The target was acylphosphatase from Bacillaceae.

Target sequence: MIRLQGIVKGKVQGVGFRHFVKMEAAEHEIKGWVRNLSDGTVEFEAEGPEGNVDEFVAALEQGQRPAKVDSVETNKIQPLENEKGFRQRSTR

Starting minibinder: SEELRMLKRLLYYRIFMAGYSFRVEDEWIERINKVTDVEGVKALAIEFRIFAANHPPPEAGDDDDDNQ

All structures and outcomes here came from computation, and no affinity was measured.

## Trial 1: Arg9

Within the binder, lysine in place of Arg9 greatly decreased predicted affinity. From the first helix, Arg9 had formed salt bridges with the target's Glu24 and Glu27, rested against Met23 and hydrogen-bonded to Gln64. The variant could not be placed reliably on the target. Lysine kept the positive charge, so arginine's longer reach and forked tip probably mattered.

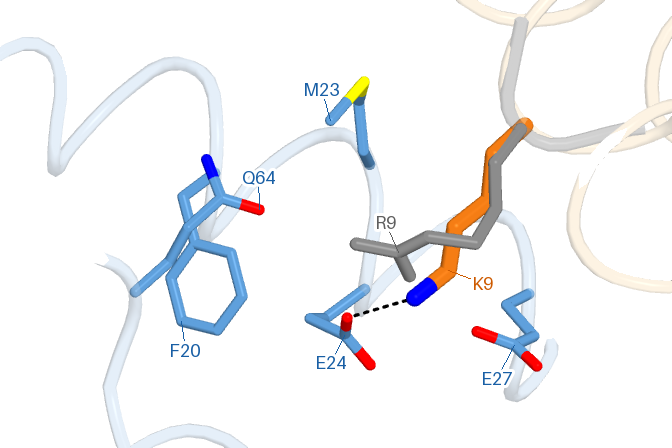
Lysine (orange) in place of Arg9 (gray), with target residues Met23, Glu24, Glu27 and Gln64 (blue). Here and below, any dashes link polar atoms that lie close in one sampled model; a bond that most other predictions lack is treated as absent in the text.

## Trial 2: Phe16 and Asn33

With leucine in place of Phe16 and arginine in place of Asn33, the binder was predicted to bind more loosely. Phe16 had lain against the target's Lys22 and Met23, while Asn33, on the binder's second helix, had hydrogen-bonded to the backbone of target Ala26. The new pose was uncertain, and either replacement could have been responsible.

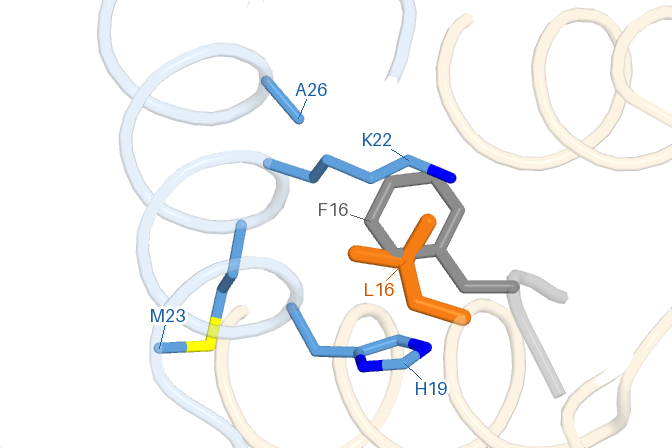
Leucine in place of Phe16, with target Lys22 and Met23.

## Trial 3: Asp64

Given isoleucine in place of Asp64, the binder was expected to bind about as strongly. This aspartate in the binder's tail had no lasting partner, and isoleucine only grazed the target's Gln88. The starting design remained the incumbent.

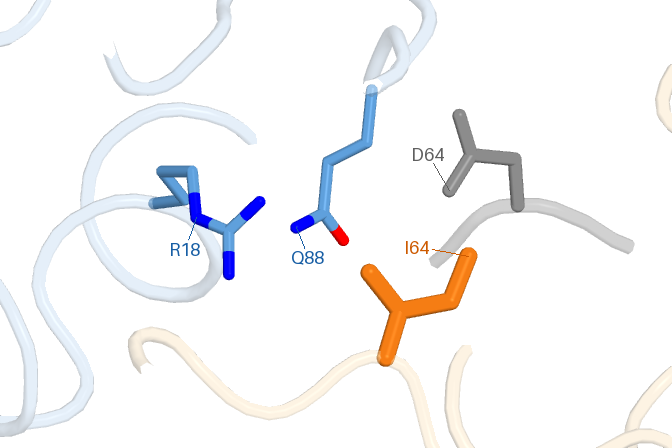
Isoleucine in place of Asp64, with target Arg18 and Gln88 and the old binder overlaid on the new pose.

## Trial 4: Tyr12 and Asn67

Asparagine in place of Tyr12 and aspartate in place of Asn67 made the predicted hold far looser. Tyr12, on the first helix, had covered the target's Met23, Ala26 and Glu27, whereas the tail's Asn67 had only brushed target Arg18 and His19. No dependable pose emerged. Losing the broad aromatic ring seemed the likelier cause, though neither replacement was tested alone.

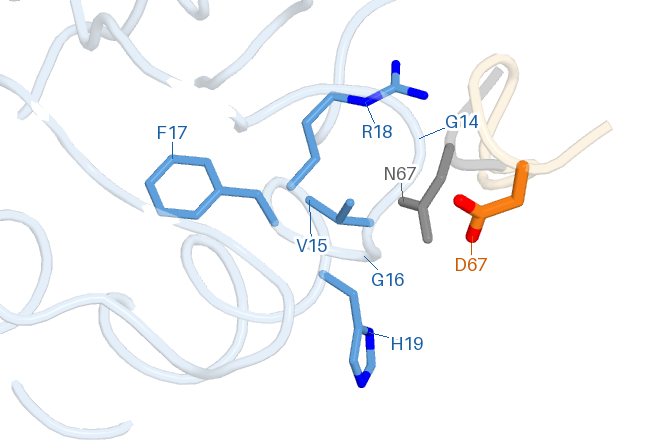
Aspartate in place of Asn67, with target Arg18 and His19.

## Trial 5: Asp65

Leucine in place of the binder's Asp65 left predicted affinity essentially unaltered. The aspartate had made no consistent contact, and leucine just skimmed the target's Arg18 and His19, apparently burying too little surface to help.

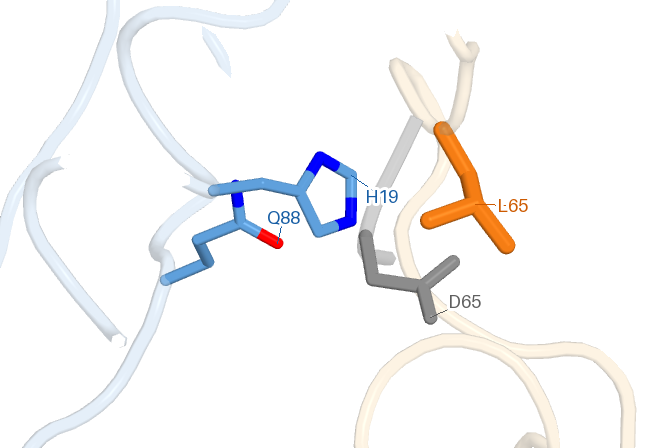
Leucine in place of Asp65, with target His19 and Gln88.

## Trial 6: Arg5 and Asp64

With valine in place of Arg5 and threonine in place of Asp64, modelled binding was much looser and the pose unresolved. Arg5, on the first helix, had formed a salt bridge with the target's Glu27, which short, uncharged valine could not supply. That loss was the stronger suspect, since binder position 64 had already tolerated isoleucine.

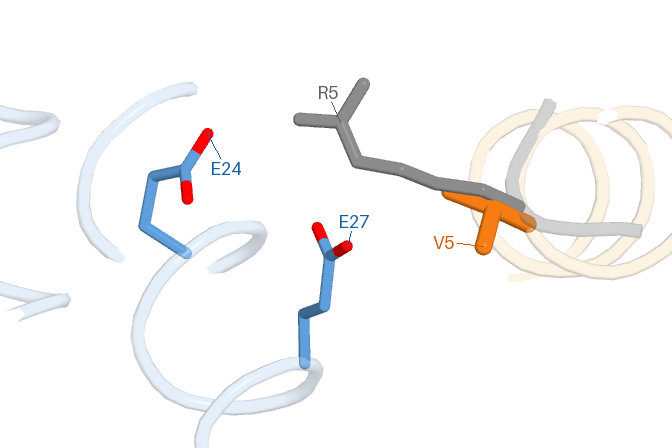
Valine in place of Arg5, with target Glu24 and Glu27.

## Trial 7: Ile29 and Asn67

Given methionine in place of Ile29 and serine in place of Asn67, the binder was expected to bind far less strongly. Ile29, on the second helix, had nestled against the target's Ala26. Longer, more flexible methionine may have fitted poorly, but the variant had no trustworthy pose, and the tail replacement could also have contributed.

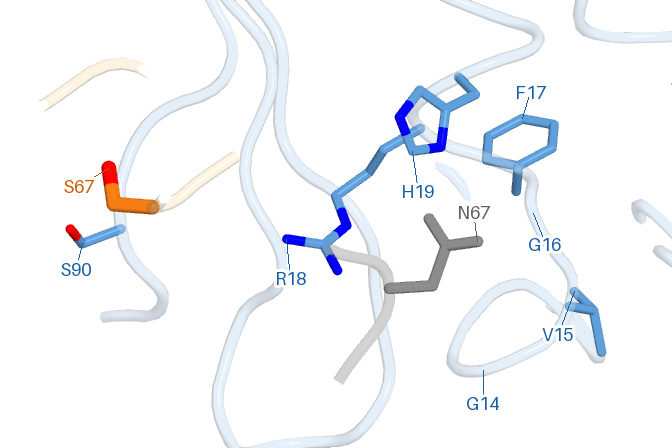
Serine in place of Asn67, overlaid on the earlier pose, with target Arg18 and His19.

## Trial 8: Asn33

Glutamine in place of Asn33 tightened the binder's predicted hold. It kept the hydrogen bond to the backbone of target Ala26 and also reached target Glu29, plausibly thanks to its extra methylene group. Although the binder's Tyr12 lost contact with target Glu27, this variant became the incumbent.

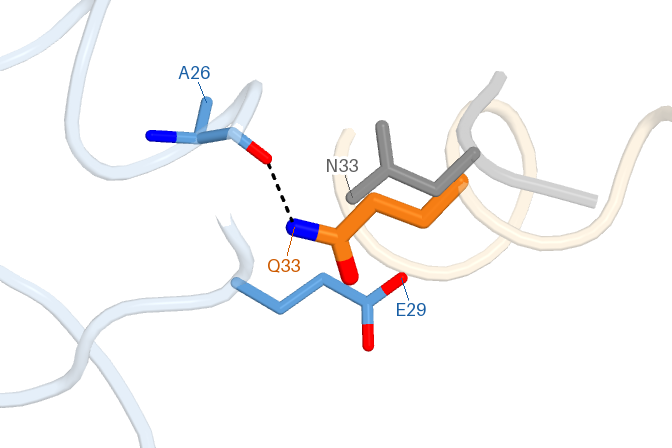
Glutamine in place of Asn33, with target Ala26 and Glu29.

## Trial 9: Asp26

Within the binder's second helix, glutamine in place of Asp26 increased predicted affinity. A salt bridge to the target's Arg87 gave way to a hydrogen bond with the backbone of its Phe86. The binder's Phe22, already against target Arg87, now also met Gly85 and Phe86, suggesting that a closer fit outweighed the lost charge pair. Gln26 joined Gln33 in the incumbent.

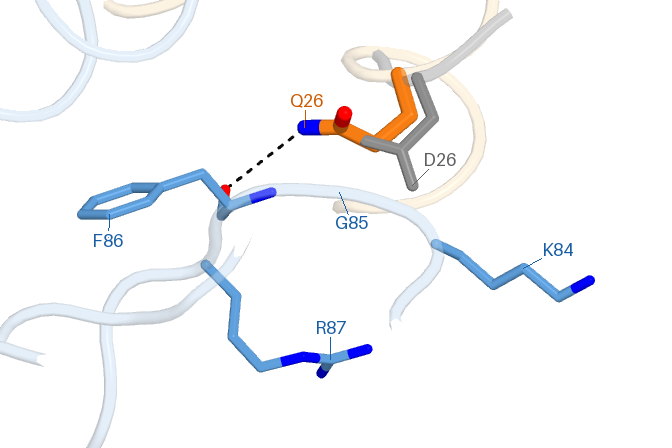
Glutamine in place of Asp26, with target Gly85, Phe86 and Arg87.

## Trial 10: Tyr12 and Phe22

With phenylalanine in place of Tyr12 and asparagine in place of Phe22, the binder was predicted to bind more loosely. Position 12 kept target Ala26 but lost Met23, which the binder's Tyr13 picked up. Position 22 kept target Arg87 but lost Gly85 and Phe86. Thinner packing at either site could have explained the decline.

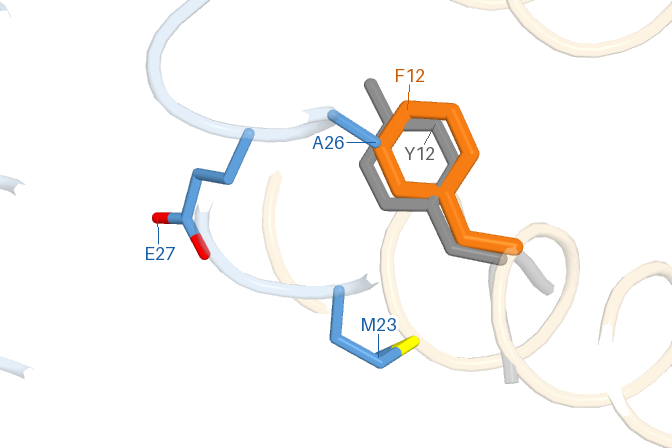
Phenylalanine in place of Tyr12, with target Met23, Ala26 and Glu27.

## Trial 11: Gln68

Given valine in place of Gln68, the binder was expected to bind about as strongly as the incumbent. Neither residue engaged the target consistently from the tip of the tail, and glutamine stayed.

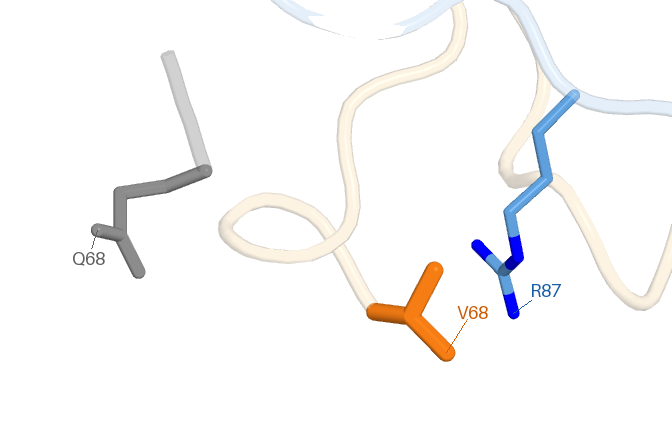
Valine in place of Gln68, with target Arg87 and the old binder overlaid on the new pose.

## Trial 12: Gln33

Methionine in place of Gln33 made the binder's predicted hold far looser. It still touched the target's Glu29 but, lacking a side-chain donor, lost the hydrogen bond to the backbone of target Ala26. This implied that length alone was insufficient and glutamine's amide mattered.

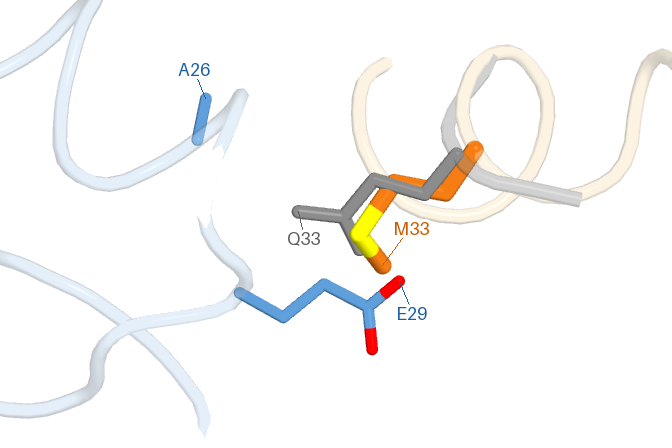
Methionine in place of Gln33, with target Ala26 and Glu29.

## Trial 13: Arg9 and Phe16

Within the binder, asparagine in place of Arg9 and histidine in place of Phe16 sharply decreased predicted affinity, leaving no reliable pose. Asparagine could not reproduce the salt bridges to target Glu24 and Glu27, and histidine offered target Lys22 and Met23 a smaller, more polar ring. Either or both may have hurt.

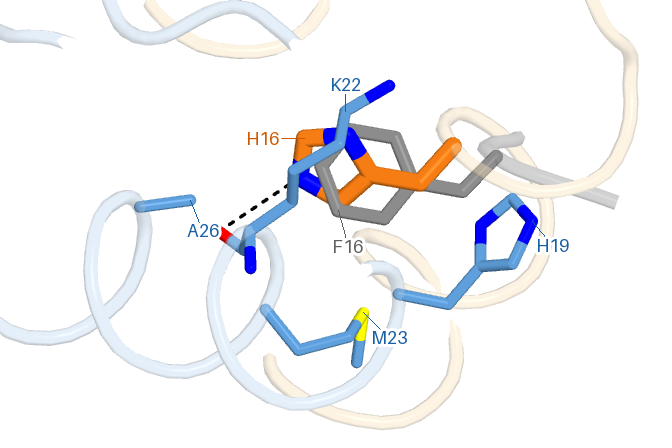
Histidine in place of Phe16, with target Lys22 and Met23.

## Trial 14: Arg9 and Phe22

With phenylalanine in place of Arg9 and leucine in place of Phe22, modelled binding was much looser and the binder's placement uncertain. The pair removed a charge facing the target's glutamates and a ring lying along its Gly85 to Arg87. The result fitted a need for arginine at position 9, although leucine's share was unknown.

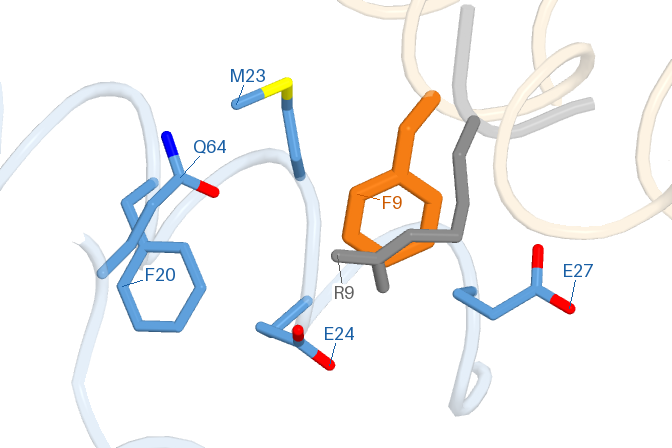
Phenylalanine in place of Arg9, with target Met23, Glu24 and Glu27.

## Trial 15: Tyr13 and Asp66

Given leucine in place of Tyr13 and tyrosine in place of Asp66, the binder was expected to bind far more strongly. Neither old residue had a steady partner in the incumbent, though Asp66 had paired with target Arg18 in the starting design. Leu13 settled against the target's His19 as the binder's Met17 left it, and Tyr66 lay across target Val15, Gly16 and His19.

Elsewhere in the tail, Asp65 gained backbone-to-backbone hydrogen bonds with target Val15 and Gly16, and the binder's Asp63 hydrogen-bonded to target Thr91. Better helix packing and a docked tail may both have helped. Both replacements entered the incumbent.

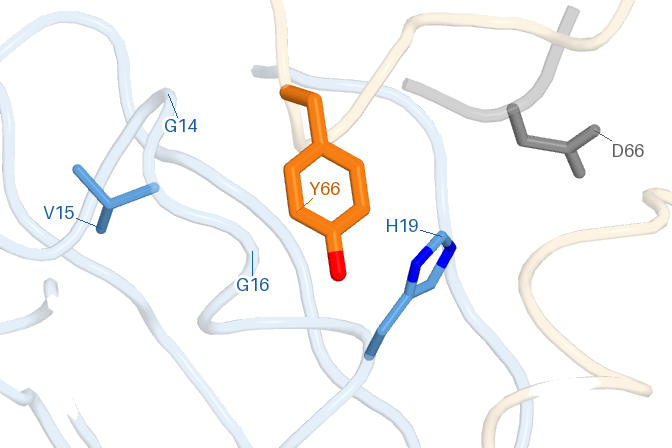
Tyrosine in place of Asp66, with target Val15, Gly16 and His19 and the old binder overlaid on the new pose.

## Trial 16: Asp62 and Tyr66

Glutamate in place of Asp62 and alanine in place of Tyr66 left the predicted hold about the same. Position 62 stayed unengaged, and alanine lost the tyrosine's packing. The binder's Asp63 also let go of target Arg18 and Thr91, and its Asp65 lost the backbone bond to target Val15. The contacts did not explain why this cost so little. The result hinted that Leu13, or simply removing Asp66, had mattered more than the tyrosine ring. The incumbent stood.

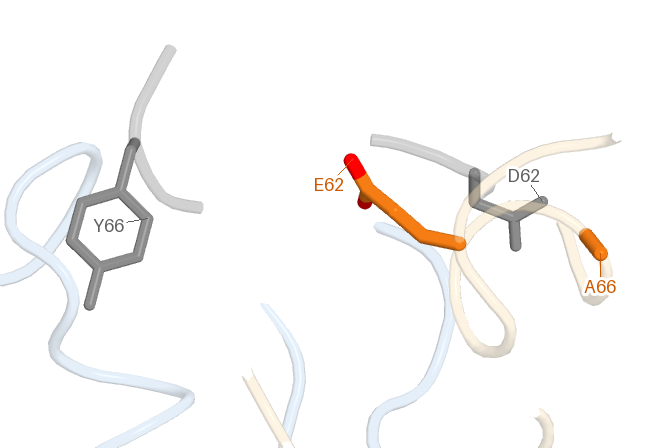
Alanine in place of Tyr66 and glutamate in place of Asp62, with the old binder overlaid on the new pose and no target residue near enough to draw.

## What the predictions favored

The best design carried Leu13, Gln26, Gln33 and Tyr66, and was predicted to bind far more strongly than the start.

Final sequence: SEELRMLKRLLYLRIFMAGYSFRVEQEWIERIQKVTDVEGVKALAIEFRIFAANHPPPEAGDDDDYNQ

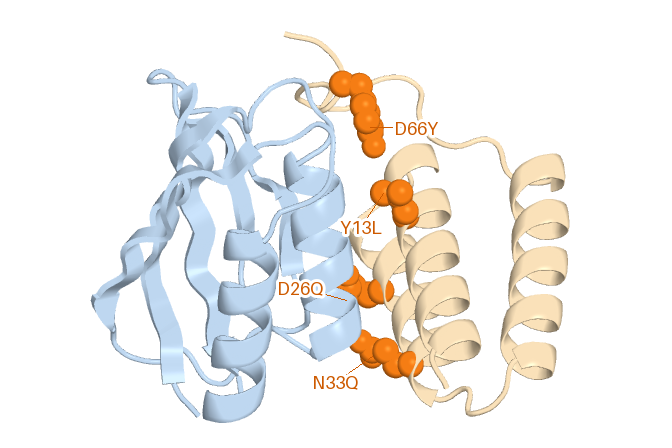
The final complex, with the target pale blue, the binder pale orange and side chains differing from the start as orange spheres.

On the binder's first helix, the predictions favored arginines at 5 and 9 facing the target's acidic Glu24 and Glu27 patch, aromatic rings at 12 and 16 around target Met23, and probably leucine at 13 against target His19. On the second helix, they favored phenylalanine at 22 along target Gly85 to Arg87, and glutamine at 33 bonding to the backbone of target Ala26. Glutamine also beat aspartate at 26, although its hydrogen bond was absent from the final complex. The tail tolerated several replacements and ended with Asp65 bonding along the target's Val15 to His19.

The clearest things to avoid were lysine at 9 and methionine at 33, where matching charge or length was not enough. Paired trials also cautioned, less conclusively, against giving up the binder's Arg5, Ile29 or rings at 12, 16 and 22.